Mutating a minibinder against ribosomal protein bS20

The target is small ribosomal subunit protein bS20 from the Patescibacteria group.

Target sequence: MPNTESVKKSLRQSQHRRARNLSQKKALKEVVRDFKKAAESKPEEATKMLSGVYKKLDKAAKKNLIHKNRASRLKSRLTQRIAKSSKTDS

Starting binder sequence: GESPDEQGDFMAEIIEEVVLIAVRAMRLHARRARQAYLRERARASGRDQRRIRRRYLRRKRRRIRERRRQMRRFLEGQGVPRSDAELDLMPQ

Backbone model:
Amino acid sequence: MPNTESVKKSLRQSQHRRARNLSQKKALKEVVRDFKKAAESKPEEATKMLSGVYKKLDKAAKKNLIHKNRASRLKSRLTQRIAKSSKTDS
Amino acid sequence: GESPDEQGDFMAEIIEEVVLIAVRAMRLHARRARQAYLRERARASGRDQRRIRRRYLRRKRRRIRERRRQMRRFLEGQGVPRSDAELDLMPQ
Repeated sequence: MPNTESVKKSLRQSQHRRARNLSQKKALKEVVRDFKKAAESKPEEATKMLSGVYKKLDKAAKKNLIHKNRASRLKSRLTQRIAKSSKTDS
Repeated sequence: GESPDEQGDFMAEIIEEVVLIAVRAMRLHARRARQAYLRERARASGRDQRRIRRRYLRRKRRRIRERRRQMRRFLEGQGVPRSDAELDLMPQ
């Protein structure tokens, strides 16, 4: 018969997963922040960092796969924003 | 707790931000490289100018090709369709 110990174990496992997810999110935000800072001061060096940044994102994305609908929306947003920024860079 | 949808939204935001930062950095690098080339060319004699121009164009073509390949590989790996003209990293 299920009891309080089974419920407590389930809760502890859920809390551990939440803590890991928060820690992983903080780590990814740090990667982006460091990359942005490098890109603003030393753009040539930042472009050399890019393969490492992509690898970290690839590894993280395997755990948090983007659904097709979100990938399509991301493509549309990237198309718009890259085109817009190209006008101001000239 | 976080649902898979919330985690996917977070990853999409991170990928978008990284790509936009990268594109801006690549454009700034290209602008600085062009300016440095023009300064070097202006100081050089005619025969050296041709050598300086060939070197600049070779490095520029290699840089553009590598950046497009790297970005395309990354985005395709994320399930995002390849981008063509929107990954133009050089001022024209």

All structures and binding outcomes here are computed predictions, and none was measured in an assay.

1. The first variant was Arg59Glu/Arg67Gln, both in the binder's second helix. Arg59 had no consistent contact, while Arg67 rested against target Thr47. Predicted binding was improved, and this became the parent sequence, the baseline for further mutations. Gln67 kept the Thr47 contact and Glu59 stayed off the interface, while binder Met11 and Ile14 picked up target Leu28. Shedding positive charge may suit this lysine- and arginine-rich target, but neither mutation was tested alone.

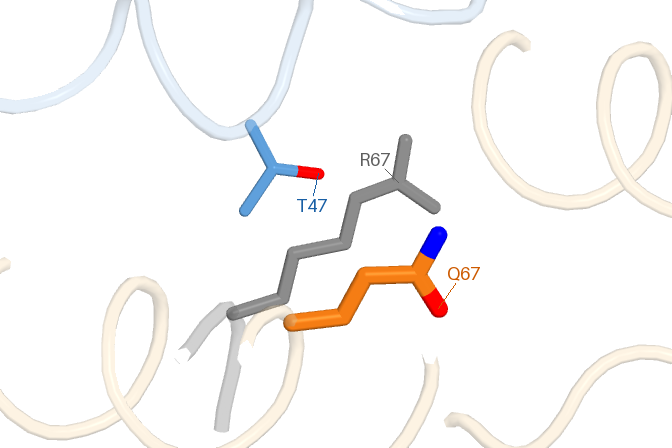
Arg67Gln beside target Thr47, with the old side chain gray, the new one orange and target residues blue. Each close-up shows one of several predicted models, with close polar atoms joined by dashes; the text counts only contacts that most of the models share.

2. Next came Gln67Met/Asp84Ser. Gln67 lay against target Thr47, and Asp84, in the third helix, had a hydrogen bond to target Ser72 and a salt bridge to Lys75. Predicted affinity was unchanged, so the parent sequence stayed. Met67 only grazed Thr47, and Ser84 touched Lys75 without either polar interaction, suggesting that those bonds contributed little.

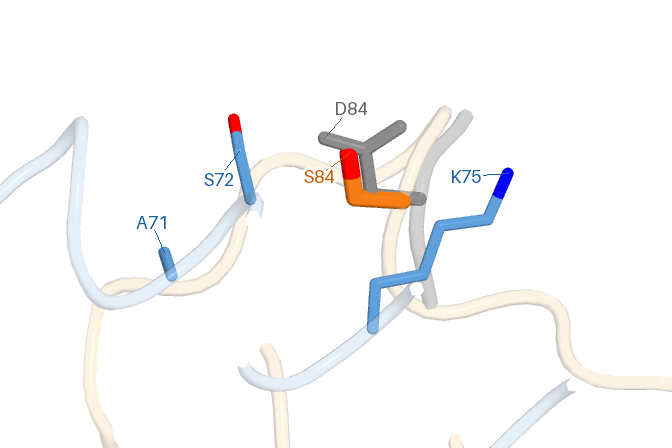
Asp84Ser with target Ala71, Ser72 and Lys75.

3. Arg27Lys/Leu28Phe altered neighbors in the first helix. Arg27 hydrogen-bonded to target Ser85 and the Ile82 backbone and touched Ser86, while Leu28 sat against target Pro43. The pair was predicted to destabilize the complex and was dropped. Lys27 bonded only to Ser86, and Phe28 still met Pro43. The thinner hydrogen bonding or the bulkier ring could have mattered, but this variant could not separate them.

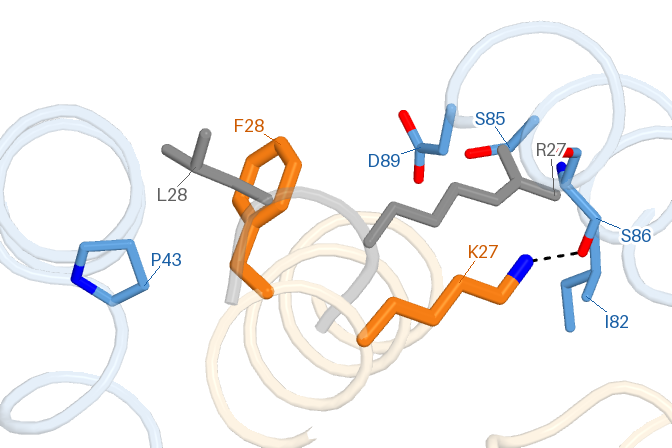
Arg27Lys/Leu28Phe with target Pro43, Ile82, Ser85, Ser86 and Asp89.

4. In Gly8Glu/His29Gln, also in the first helix, the glycine had scarcely reached target Arg70 and the histidine had contacted target Pro43 and Glu44. Predicted binding did not change, and neither mutation was kept. Gln29 retained only Glu44. Glu8 touched target His67 and formed a salt bridge with Arg70, but binder Asp5 and Asp9 lost theirs, so the arginine apparently just traded partners.

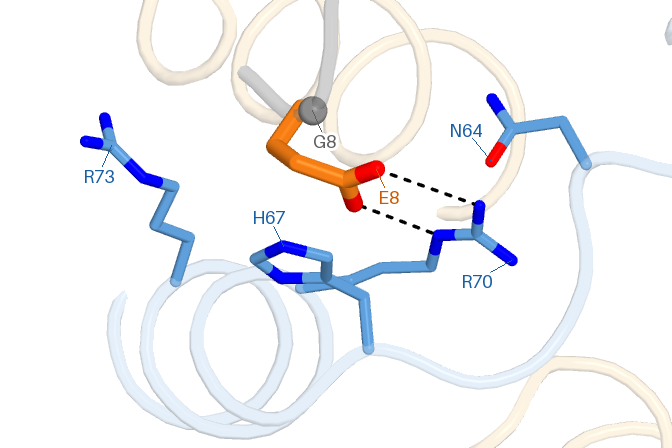
Gly8Glu with target Asn64, His67, Arg70 and Arg73.

5. Gly77Glu/Leu89Trp enlarged residues in the second and third helices. Gly77 had only brushed target Tyr54 and Leu65, as Leu89 had target Ile82. The parent sequence was retained, with predicted affinity unchanged. Glu77 settled against Tyr54 and Trp89 against Ile82, but other contacts disappeared, including that of binder Ile15 with target Leu74. Gains and losses may have cancelled.

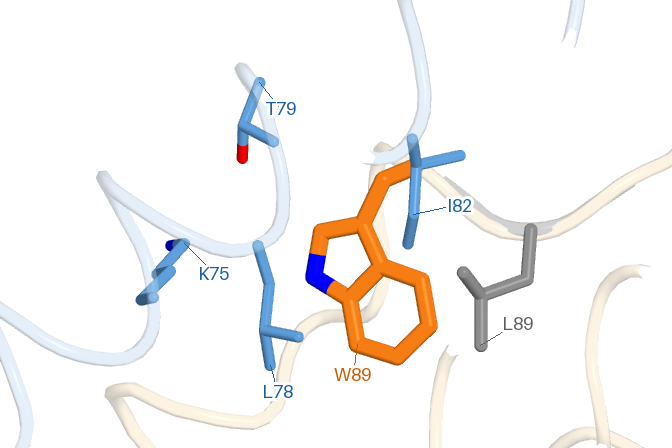
Leu89Trp with target Lys75, Leu78, Thr79 and Ile82, the old binder superposed on the new pose.

6. The following variant was Gln78Lys/Asp84Glu. Gln78, at the end of the second helix, touched target Tyr54 and shared a backbone hydrogen bond with Ile66; Asp84 bonded to target Ser72 and Lys75. No change in binding was predicted, and the variant was set aside. Lys78 added a salt bridge to target Asp58, while Glu84 kept the Ser72 bond but lost the Lys75 salt bridge, plausibly an even exchange.

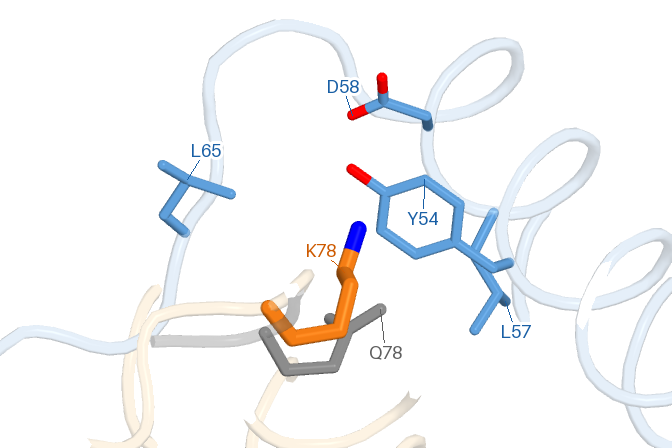
Gln78Lys with target Tyr54, Leu57, Asp58 and Leu65.

7. His29Asn/Ser83Arg replaced the histidine lying on target Pro43 and Glu44 and a loop serine with a backbone hydrogen bond to target Lys75. Predicted affinity stayed level, leaving the parent sequence in place. Asn29 hydrogen-bonded to the target backbone at Pro43 and Glu44, whereas Arg83 hardly met Lys75. Position 29 seemed to accept various polar side chains.

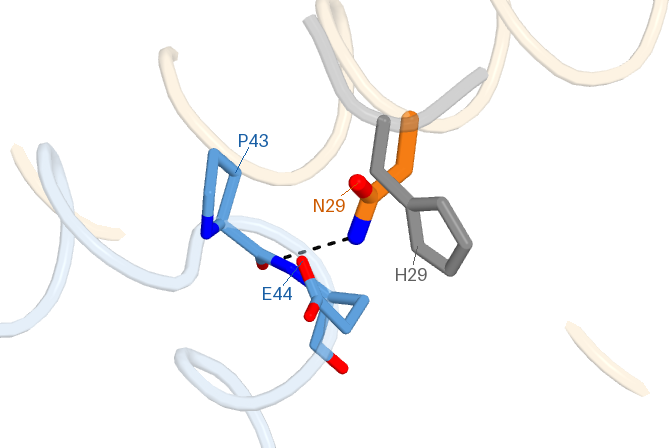
His29Asn with target Pro43 and Glu44.

8. Asp9Lys/Gln67Thr reversed the charge of a first-helix residue paired with target Arg70 and shortened the one on target Thr47. Predicted binding was unchanged, and the pair was not adopted. Thr67 maintained its contact. Lys9 made little contact with Arg70, as expected of like charges, so that salt bridge looked dispensable, perhaps because binder Asp5 also paired with the arginine.

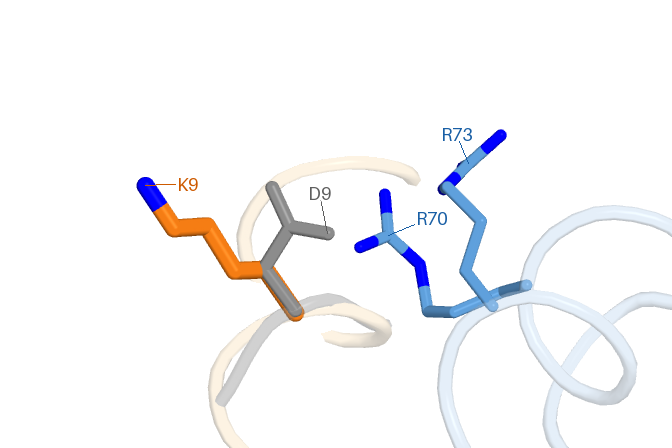
Asp9Lys with target Arg70 and Arg73.

9. Phe74Leu/Leu89Asn came next. Phe74, in the second helix, covered target Leu50, Tyr54 and Leu57, while Leu89 skimmed target Ile82. The complex was predicted to be about as stable as before, and the parent sequence stood. Both replacements made only marginal contact. Binder Gln70 reached Leu50 and Arg73 reached Tyr54, which may have compensated for the missing ring.

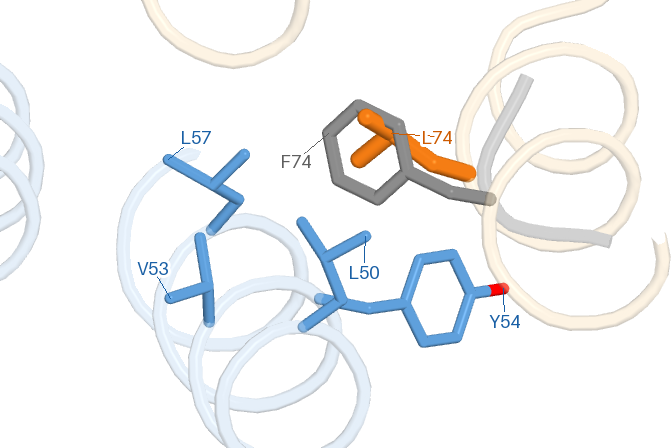
Phe74Leu with target Leu50, Val53, Tyr54 and Leu57.

10. Phe10Tyr/Leu20Glu changed two first-helix residues. Phe10 nestled among target Lys25, Leu28 and Lys29, and Leu20 lay along target Arg81. Predicted affinity was lower, so the variant was discarded. Glu20 gained a salt bridge to Arg81, but Tyr10 held only Lys25, and binder Ile14 and Ile15 lost contacts too. Adding polarity to this largely nonpolar face probably cost more than the ion pair returned, though either mutation could have been responsible.

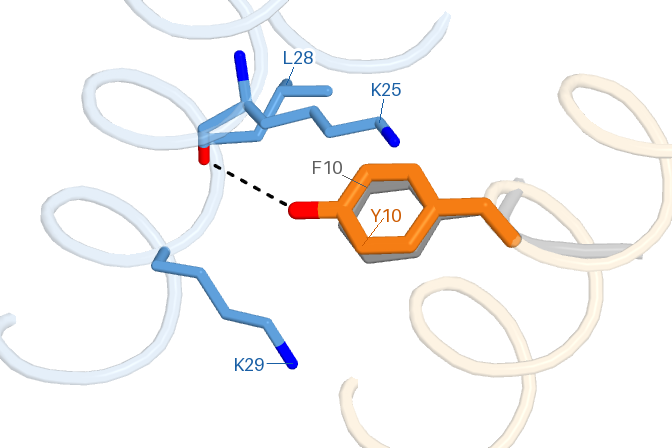
Phe10Tyr with target Lys25, Leu28 and Lys29.

11. Ile14Val/Leu20Trp addressed the same helix, where Ile14 contacted target Leu28, Lys29, Val32 and Leu57 and Leu20 contacted target Arg81. Predicted binding was unchanged, and the parent sequence remained. Trp20 still lay on Arg81, but the shorter Val14 just grazed Val32 and Leu57. The contacts do not explain why that loss was tolerated.

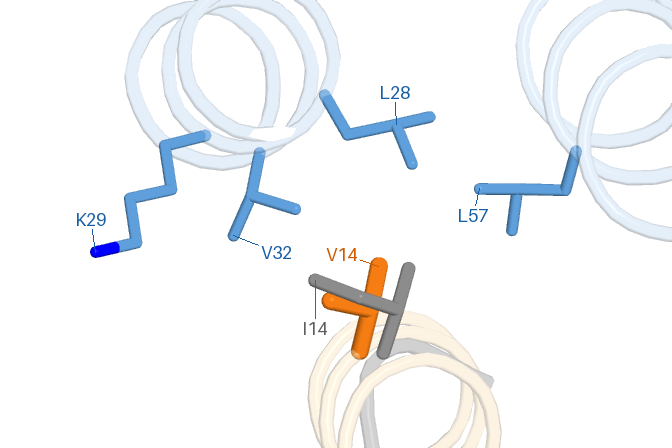
Ile14Val with target Leu28, Lys29, Val32 and Leu57.

12. In Gly77Met/Asp84Asn, the glycine had been at the fringe of target Tyr54 and Leu65, and the aspartate had bonded to target Ser72 and Lys75. Predicted affinity again held steady, and nothing was carried forward. Met77 leaned on Tyr54, while Asn84 had no lasting target contact. Together with variants 2 and 6, this suggested that the Asp84 salt bridge was optional.

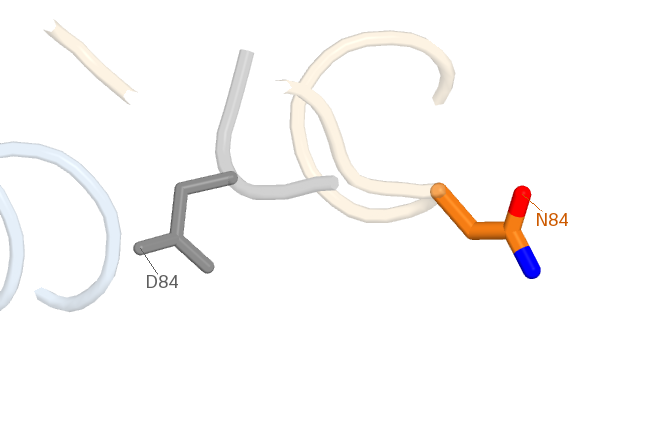
Asp84Asn, with the old binder superposed on the new pose and no target residue near enough to draw.

13. Asp5Ser/Val23Arg replaced two first-helix residues: Asp5, which held target Arg70 through a salt bridge and a backbone hydrogen bond, and Val23, which touched target Ile82. With predicted binding unchanged, the parent sequence was kept. Arg23 preserved the Ile82 contact, presumably through its aliphatic stem. Ser5 let go of Arg70 and binder Asp9 lost its salt bridge too, so ion pairing there appeared inessential.

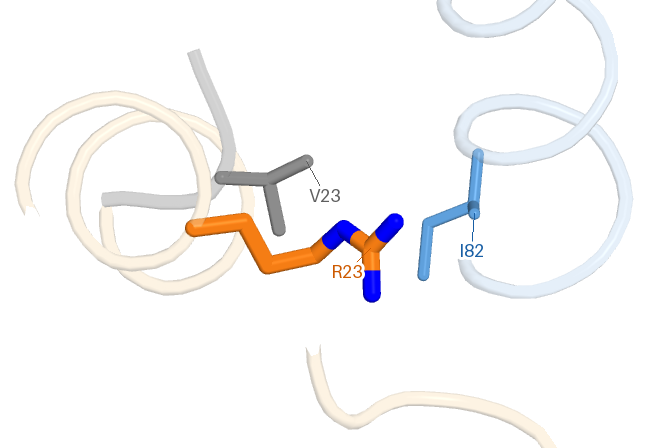
Val23Arg beside target Ile82.

14. Arg27Lys/Gly77Glu recombined two earlier mutations. Arg27 engaged target Ile82, Ser85 and Ser86, and Gly77 made slight contact with target Tyr54 and Leu65. The variant was predicted neither to stabilize nor to destabilize the complex and was not kept. Lys27 bonded to Ser85, and Glu77 met Tyr54. Lysine was thus tolerated here, pointing to Leu28Phe, or its pairing with Lys27, as the likelier problem in variant 3.

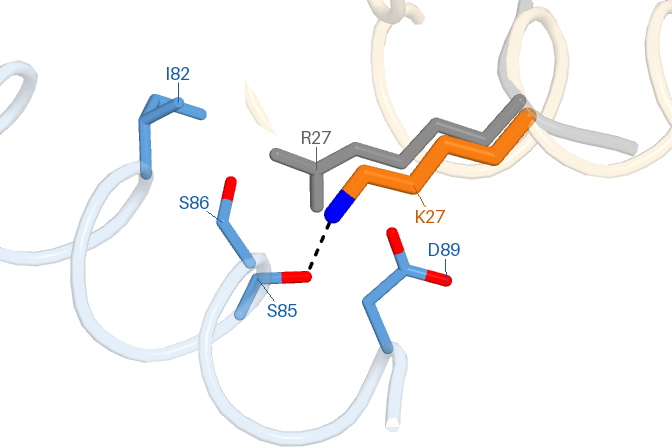
Arg27Lys with target Ile82, Ser85, Ser86 and Asp89.

15. Gln78Phe/Pro81Glu changed the glutamine contacting target Tyr54 and the Ile66 backbone, plus a loop proline resting on target Ala71. Predicted affinity matched that of the parent sequence, which was retained. Phe78 preserved the glutamine's contacts and added target Leu57, while Glu81 left Ala71 and only brushed target Lys68. The extra nonpolar contact may have been offset in the loop.

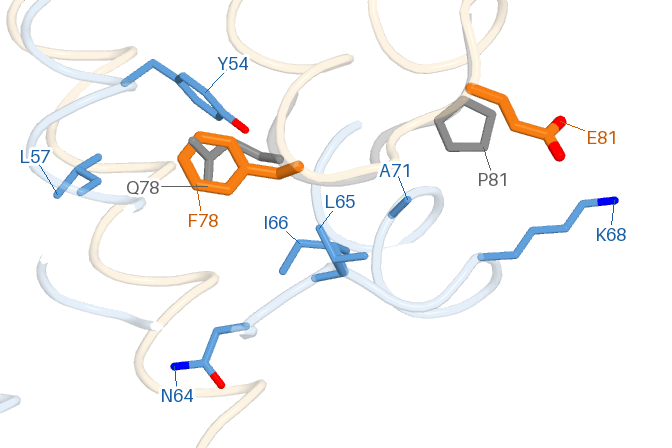
Gln78Phe/Pro81Glu with target Tyr54, Leu57, Asn64, Leu65, Ile66, Lys68 and Ala71.

16. Ile15Tyr/Ile21Tyr put two aromatic rings on the first helix. Ile15 had fitted against target Ile66 and Leu74, and Ile21 against target Phe35 and Lys36. Predicted binding was reduced, and the pair was rejected. Tyr15 left Leu74 and hydrogen-bonded to target Asp58 and the backbone there and at Leu57, while Tyr21 extended to target Ala39 and Glu40. The binder shifted, and its Ile14 lost target Leu28 and Lys29. One or both rings were probably too large for the original fit, despite the new bonds.

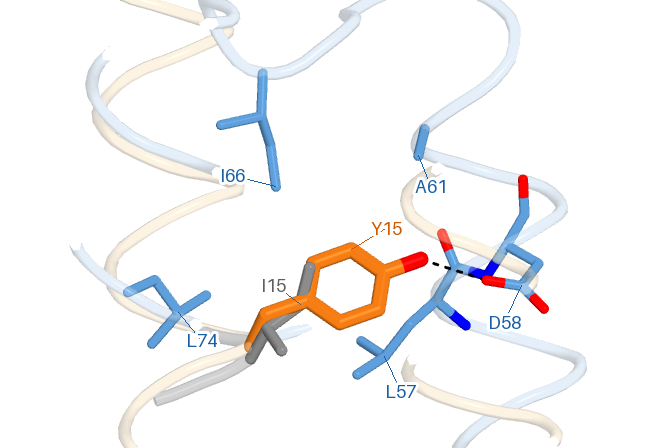
Ile15Tyr with target Leu57, Asp58, Ala61, Ile66 and Leu74.

17. Phe74Tyr/Leu75Val altered adjacent second-helix residues. Phe74 lay over target Leu50, Tyr54 and Leu57, whereas Leu75 had no persistent contact. Predicted affinity was unchanged, and the parent sequence stayed. Tyr74 covered the same patch, and Val75 reached target Lys75 and Leu78 as the binder repositioned. Contacts were both gained and lost along the first helix, which may explain the even result.

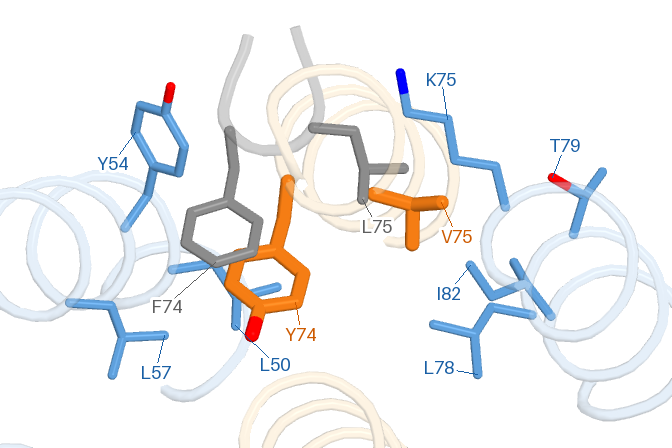
Phe74Tyr/Leu75Val with target Leu50, Tyr54, Leu57, Lys75, Leu78, Thr79 and Ile82.

18. Gln78Lys/Arg82Phe changed the glutamine at target Tyr54 and Ile66 and a loop arginine with no regular target contact. This variant was predicted to stabilize the complex and became the parent sequence. Lys78 touched Tyr54 and Leu57 and paired with target Asp58. Phe82 settled onto target Lys75 and Leu78, and binder Val80 gained target Leu74 and Lys75. Because the same Asp58 salt bridge brought no net gain in variant 6, the new nonpolar loop contacts were the likelier cause, although Arg82Phe was never tested alone.

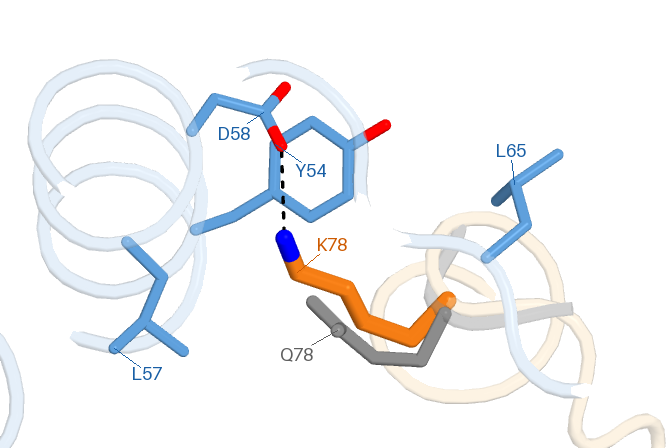
Gln78Lys with target Tyr54, Leu57, Asp58 and Leu65.

19. Ser3Asp/Gln70Asn changed a serine near the N-terminus with no stable contact and a second-helix glutamine touching target Thr47. Predicted binding was unchanged, so neither was adopted. Asp3 stayed off the target, Asn70 added a hydrogen bond to Thr47, and binder Glu6 paired with target Lys25. These polar additions were probably too exposed to water to contribute much.

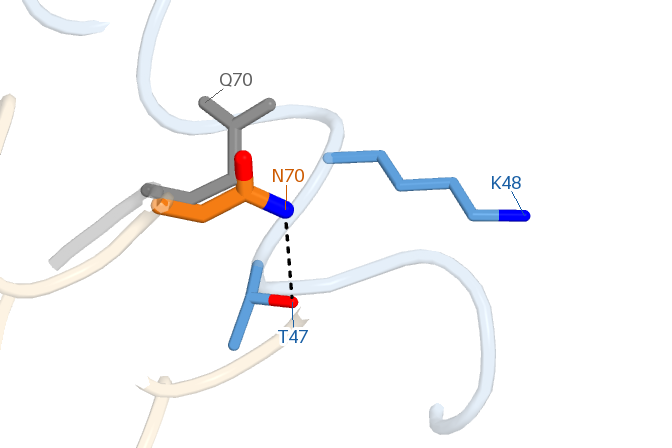
Gln70Asn with target Thr47 and Lys48.

The best design was variant 18, carrying Arg59Glu/Arg67Gln/Gln78Lys/Arg82Phe. Its predicted affinity was higher than that of the starting binder, and its interface was modelled with confidence.

Final binder sequence: GESPDEQGDFMAEIIEEVVLIAVRAMRLHARRARQAYLRERARASGRDQRRIRRRYLREKRRRIREQRRQMRRFLEGKGVPFSDAELDLMPQ

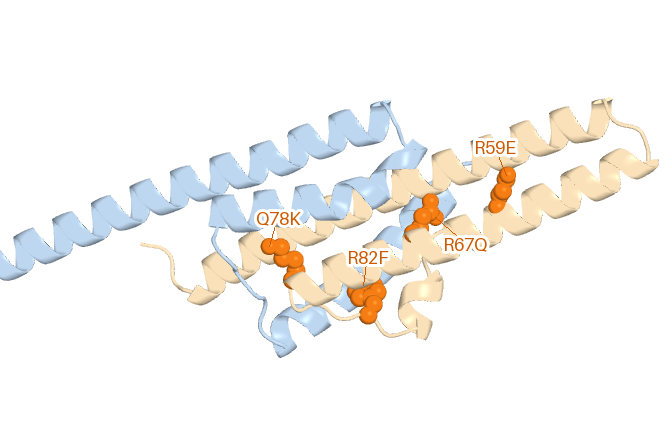
The final complex, with the target pale blue, the binder pale orange and side chains that differ from the start as orange spheres.

The predictions favor a binder whose first helix lays nonpolar side chains along the target's helices: Phe10 and Ile14 at target Leu28 and Lys29, Ile15 at Ile66 and Leu74, and Val18, Ile21 and Ala22 at Phe35. Binder Glu16 supplies an acid for target Arg77 and Arg81, and position 27 a hydrogen-bond donor for Ser85. Further along, the predictions favor nonpolar cover for target Leu50, Tyr54 and Leu57 from position 74, Lys78 opposite target Asp58, and an aromatic residue at 82 against target Lys75 and Leu78. Replacing binder arginines featured in both improvements, whereas adding or removing peripheral salt bridges usually made no predicted difference.

The changes to avoid, each seen only as part of a pair, are tyrosines at binder positions 15 and 21, more polar residues at 10 and 20, and phenylalanine at 28 alongside Lys27.